Mutating a nanobody against the RRM domain of zebrafish RNA-binding protein 44

Target, the RRM domain of RNA-binding protein 44 from Danio rerio: SLLCITCLPGNITEHEVLLWFEKYNPTNVCISAFSNNTRAAIVYLKSYIDAKAAVEDLNGRSLQGHAVQVVHLSG

Starting nanobody, numbered sequentially along its chain: QVQLQESGGGLVQAGGSLRLSCAASGSIDILIPMGWYRQAPGKQRELVAHSIRGGGTTYADSVKGRFTISRDNAKNTVYLQMNSLKPEDTAVYYCNALILLRGMRLEQYWGQGTQVTVSS

All structures and binding outcomes described here were computed, not measured.

1. The first design carried Arg53→Met in CDR2 and Met104→Trp in CDR3. Arg53 had grazed the target's Val71, Leu73 and Ser74, while Met104 had rested on its Tyr44. The mutations rendered the binder stickier toward the target in the prediction, and this design became the baseline. The pose shifted, Met53 settled against target Val71 and Leu73, and Trp104 spread over target Leu2, Asn28, Val29, Cys30, Ile42 and Tyr44. A broad indole ring and an uncharged methionine probably suited these largely nonpolar strands, although their contributions could not be separated.

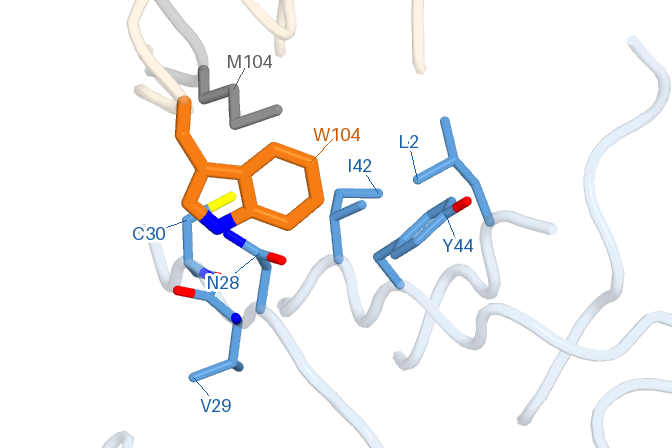
Met104→Trp, with the old side chain gray, the new one orange, and target Leu2, Asn28, Val29, Cys30, Ile42 and Tyr44 blue. In every panel, a dashed line is a polar contact in that particular model; the discussion ignores those that don't recur across predictions.

2. Ile32→Leu and Met34→Leu altered CDR1, where Ile32 had touched target Cys4 and Ile42, and Met34 had touched target Phe34. The pair was predicted to destabilize the complex and was dropped. The binder's Leu32 traded target Cys4 for Leu73, while its Leu34 stayed on Phe34. Elsewhere, binder Ile30 left target Leu2, binder Ile52 left target Cys7, and binder His50 lost a hydrogen bond to target Ser35. Even conservative changes of shape apparently disturbed the neighboring fit.

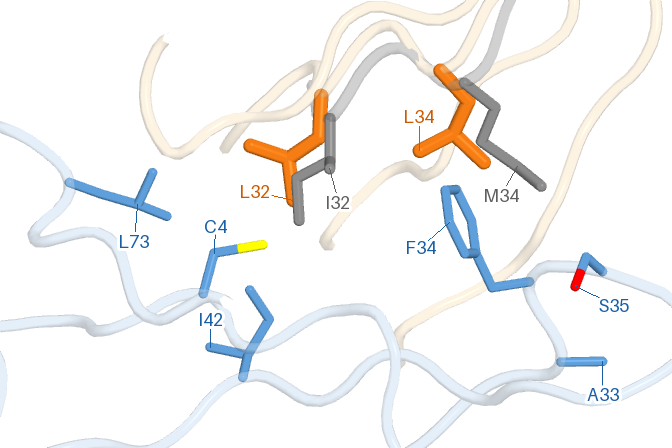
Ile32→Leu and Met34→Leu beside target Cys4, Phe34, Ser35, Ile42 and Leu73.

3. Gly54→Glu was combined with Leu106→Tyr. Gly54 had brushed target Gln69 and Val71, and Leu106 had lain against target Cys30, Ser32 and Ile42. With these mutations, the complex was expected to form far less readily, so the baseline stood. No reliable pose emerged. Tyrosine may have been too large for the leucine's site, or glutamate may have brought unwelcome bulk and charge to CDR2.

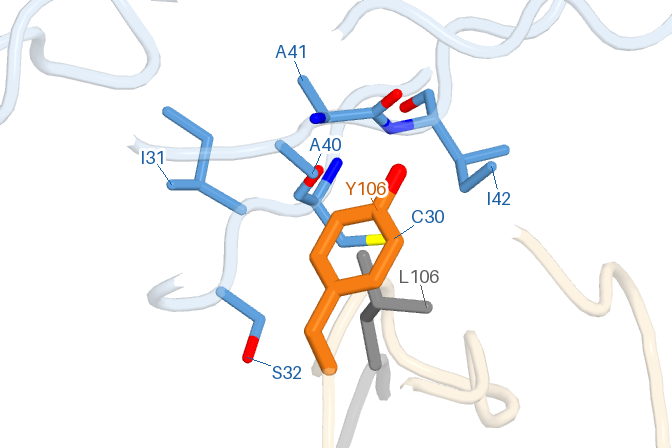
Leu106→Tyr, overlaid on the baseline pose, near target Cys30, Ile31, Ser32 and Ile42.

4. Leu98→Phe and Glu107→Trp put aromatic rings into CDR3. Leu98 had contacted target Ser32 and Phe34, whereas Glu107 had only skimmed that serine. The predicted outcome was a large loss of affinity, and neither mutation was kept. The binder could not be placed with confidence, so crowding by the larger side chains remained only a possible explanation.

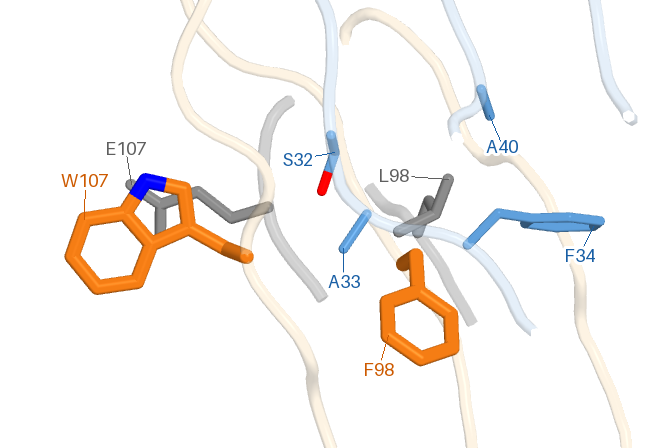
Leu98→Phe and Glu107→Trp, overlaid on the baseline pose, with target Ser32, Ala33, Phe34 and Ala40.

5. This design paired Gly56→Arg with Trp104→Leu. Gly56 had made no lasting contact, while Trp104 had covered the target patch that includes Leu2, Cys30 and Tyr44. The modelled binder became less sticky toward the target, and the baseline was retained. Its pose was uncertain. Leucine preserved hydrophobic character but probably could not cover as much surface as the indole, though the new arginine may also have contributed.

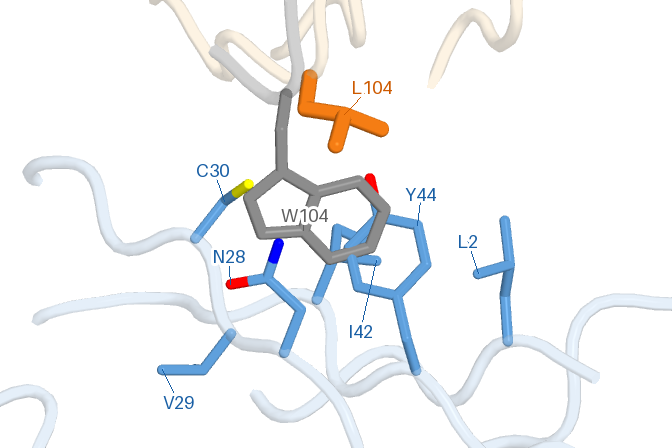
Trp104→Leu among target Leu2, Asn28, Val29, Cys30, Ile42 and Tyr44.

6. Pro33→Glu accompanied Trp104→Gly. Pro33 had made only glancing contact with target Phe34, and Trp104 had lain across the strands around target Tyr44. The mutations greatly destabilized the computed complex and were discarded. There was no dependable structure to inspect. Glycine removed the whole aromatic side chain, and glutamate introduced a charge near a nonpolar ring, either of which could have been costly.

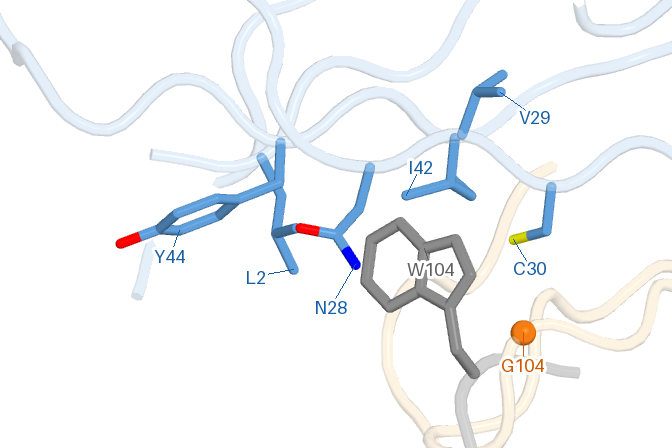
Trp104→Gly, overlaid on the baseline pose, with target Leu2, Cys30, Ile42 and Tyr44.

7. Trp104→Asp and Gln108→Asn were made together. Trp104 had occupied its broad patch, and Gln108 had lightly touched target Ser32 and Ala33. The complex was predicted to form less readily, leaving the baseline in place. Asp104 touched only target Tyr44, to which it hydrogen-bonded, and Asn108 bonded to the backbone of target Ala33. Binder Ile30, His50 and Ile52 lost the same contacts as in design 2. The new hydrogen bonds seemingly did not repay the lost packing.

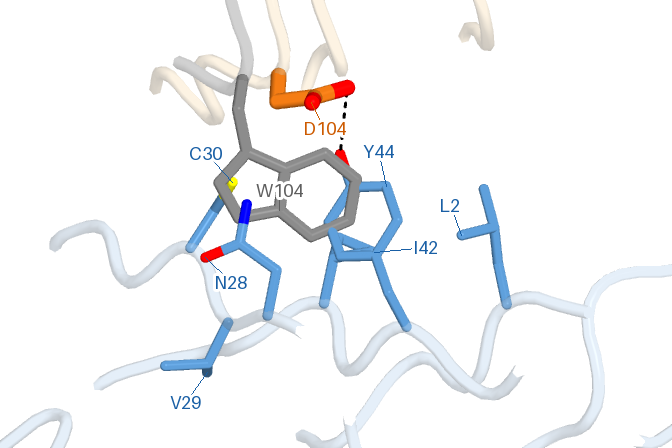
Trp104→Asp beside target Leu2, Asn28, Val29, Cys30, Ile42 and Tyr44.

8. Here Gly54→Tyr joined Trp104→Asp. Gly54 had sat at the edge of target Gln69 and Val71, and Trp104 had reached from target Leu2 to Tyr44. A large loss of affinity was predicted, and the design was set aside. It gave no trustworthy pose. Because design 7 shared the aspartate and suffered less, tyrosine at position 54 may have added a penalty, or Asn108 may have softened the earlier loss.

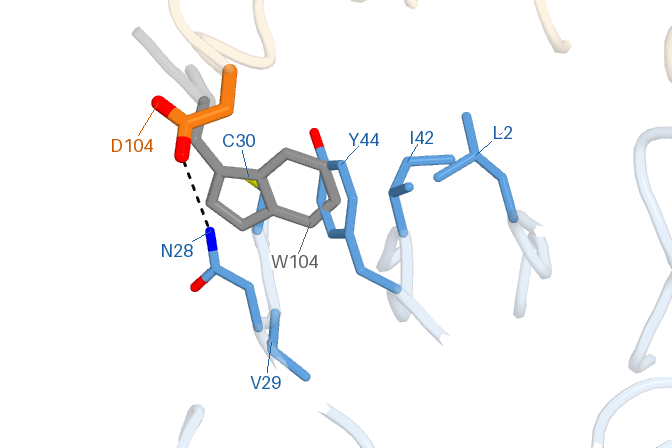
Trp104→Asp with the target patch around Leu2, Cys30, Ile42 and Tyr44.

9. Asp29→Ser in CDR1 came with Trp104→Gly. Asp29 had no consistent partner on the target, whereas Trp104 had pressed on target Ile42, Tyr44 and their neighbors. The mutations left the binder far less sticky in the prediction and were not carried forward. Its position was unresolved. The missing indole, shared with design 6, was the likelier cause, although it was not tested alone.

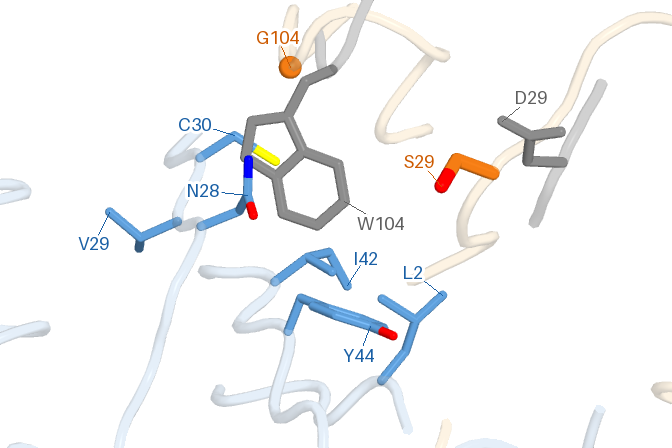
Trp104→Gly and Asp29→Ser, overlaid on the baseline pose, with target Leu2, Cys30, Ile42 and Tyr44.

10. Leu98→Ile and Leu106→Asn replaced two CDR3 leucines. The first had met target Ser32 and Phe34, and the second target Cys30, Ser32 and Ile42. The pair strongly destabilized the modelled complex, so the baseline held. No convincing pose was found. Asparagine is close to leucine in size but polar, which may have ill suited this site, while isoleucine's branching near the backbone could have altered the fit at position 98.

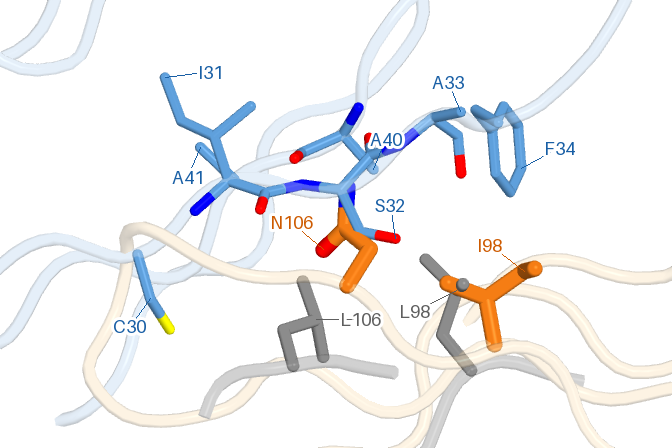
Leu106→Asn and Leu98→Ile, overlaid on the baseline pose, near target Cys30, Ser32 and Phe34.

11. Leu101→Glu was tried with Trp104→Leu. Leu101 had not steadily touched the target, while Trp104 had covered the surface beside target Tyr44. The complex was expected to form much less readily, and both mutations were dropped. Contacts could not be assigned reliably. The loss exceeded that of design 5, which also carried Leu104, suggesting that the accompanying mutation mattered, perhaps through the charge or shape of CDR3.

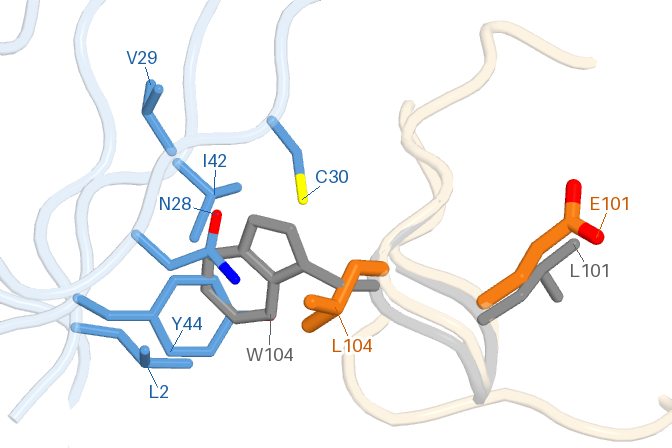
Trp104→Leu and Leu101→Glu with target Leu2, Asn28, Cys30, Ile42 and Tyr44.

12. Ile32→Val and Ile52→Pro changed CDR1 and CDR2. Ile32 had leaned on target Cys4 and Ile42, and Ile52 on target Cys7 and Gln69. The computed result was a steep loss of affinity, and the baseline remained. The binding arrangement was unclear. Valine may have been too short to maintain the packing, and proline may have distorted the CDR2 backbone.

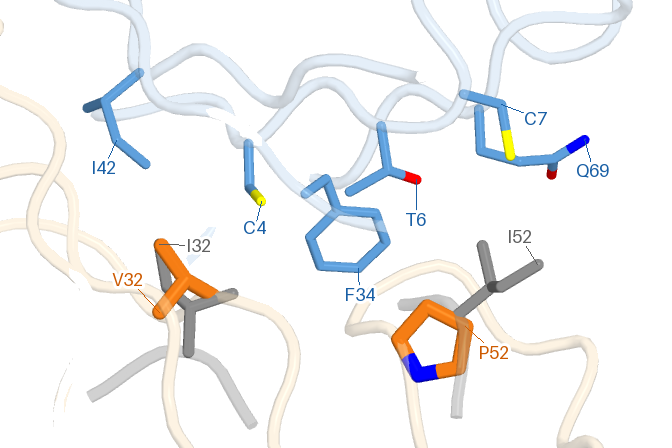
Ile52→Pro and Ile32→Val, overlaid on the baseline pose, near target Cys4, Cys7, Ile42 and Gln69.

13. Pro33→Ile was paired with Gly56→Ser. Pro33 had only grazed target Phe34, and Gly56 had lacked a steady contact. The mutations rendered the binder far stickier in the prediction, and this design became the baseline. Ile33 nestled against target Cys4 and Phe34, while Ser56 just reached target Gln69. Binder Ile32 regained target Leu73, binder Ile52 regained target Val71, and binder Tyr37 hydrogen-bonded to target Ser35. In exchange, the binder's Ile30 and Met34 lost their packing and its His50 lost its hydrogen bond. Fuller nonpolar packing by Ile33 was a plausible explanation, but no design separated it from Ser56.

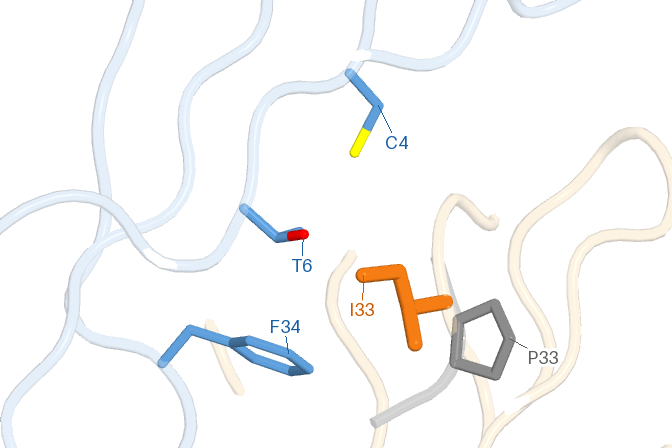
Pro33→Ile beside target Cys4, Thr6 and Phe34.

14. Leu106→Trp and Gln108→Asn were introduced into the new baseline. There, Leu106 had fitted among target Cys30, Ile31, Ser32, Ala41 and Ile42, and Gln108 had touched target Phe34 and hydrogen-bonded to the backbone of target Ser35. The pair was predicted to destabilize the complex severely and was not kept. The pose could not be established. Tryptophan probably overfilled the leucine's site, and the shorter asparagine may have fallen short of glutamine's partners.

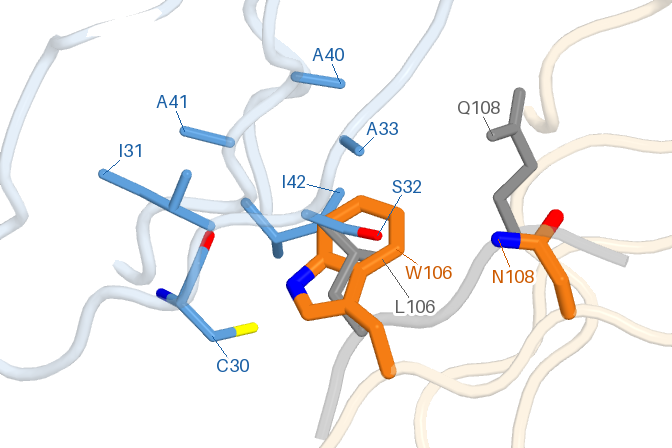
Leu106→Trp and Gln108→Asn near target Cys30, Ser32, Ala33, Ala41 and Ile42.

15. Asn96→Gly went with Leu106→Ile. Asn96 had brushed target Phe34, and Leu106 had filled the site around target Cys30 and Ile42. The complex was predicted to form far less readily, so the baseline stayed. Gly96 made no stable contact, and Ile106 kept the leucine's partners except target Ala41. Binder Tyr37 and Gln108 lost their hydrogen bonds to target Ser35, and Gln108 also left target Phe34. Altered branching or a more flexible CDR3 base may have loosened this edge of the interface.

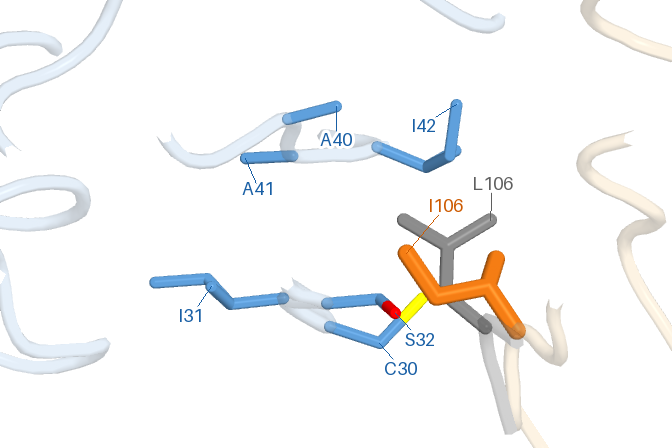
Leu106→Ile among target Cys30, Ile31, Ser32, Ala40, Ala41 and Ile42.

16. Leu106→Val and Glu107→Tyr changed adjacent residues. Leu106 had bridged the strands bearing target Cys30 and Ile42, while Glu107 had scarcely reached target Ser32. The predicted outcome was a large loss of affinity, and the pair was rejected. With no reliable pose, contacts could not explain the result. Valine may have underfilled the site, although an aromatic residue at position 107 had also accompanied a large loss in design 4.

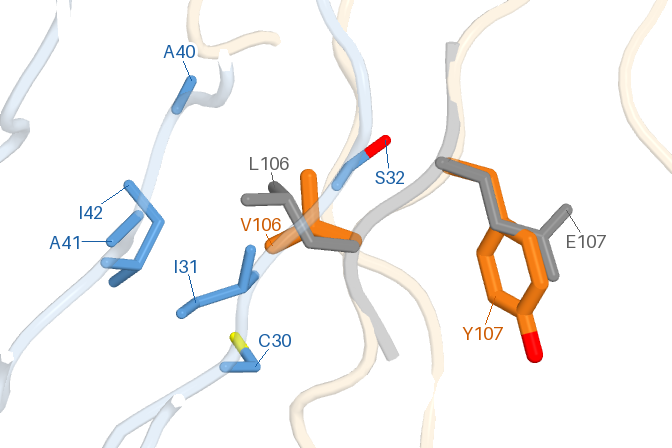
Leu106→Val and Glu107→Tyr, overlaid on the baseline pose, near target Cys30, Ser32 and Ile42.

The best design overall was design 13, which carried Pro33→Ile, Arg53→Met, Gly56→Ser and Met104→Trp. It was predicted to bind far better than the starting nanobody, and its interface was modelled with moderate confidence.

Final sequence: QVQLQESGGGLVQAGGSLRLSCAASGSIDILIIMGWYRQAPGKQRELVAHSIMGGSTTYADSVKGRFTISRDNAKNTVYLQMNSLKPEDTAVYYCNALILLRGWRLEQYWGQGTQVTVSS

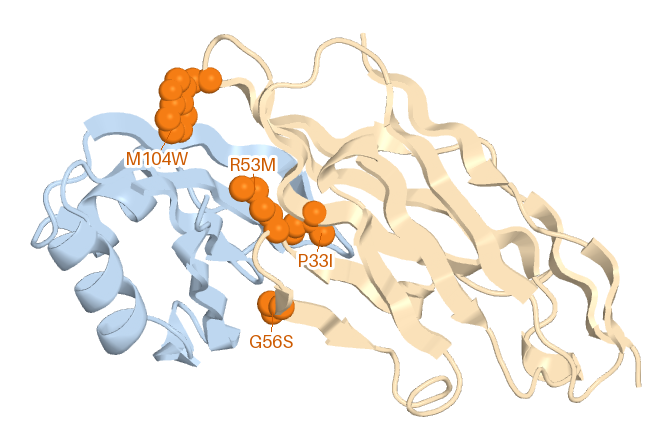
The final complex, with the target pale blue, the binder pale orange and the side chains changed from the start as orange spheres.

Against this target, the predictions favored hydrophobic side chains shaped to fit the face of its strands. In CDR3, they favored a broad aromatic Trp104 over the patch around target Tyr44, Leu106 beside target Cys30 and Ile42, and Leu98 on target Phe34. In the other loops, they favored aliphatic Ile32 and Ile33 around target Cys4, with nonpolar Ile52 and Met53 on target Val71 and Leu73. The binder's Tyr37 and Gln108 supplied hydrogen bonds to target Ser35 at the edge.

The predictions argued against shrinking binder Trp104 and against replacing binder Leu106, whether with a larger, smaller, polar or differently branched residue. Bulk at binder position 54, aromatic rings at 107 and proline at 52 also appeared only in poorer designs. Because every design changed two residues at once, each of these preferences remained an inference, best supported at positions 104 and 106.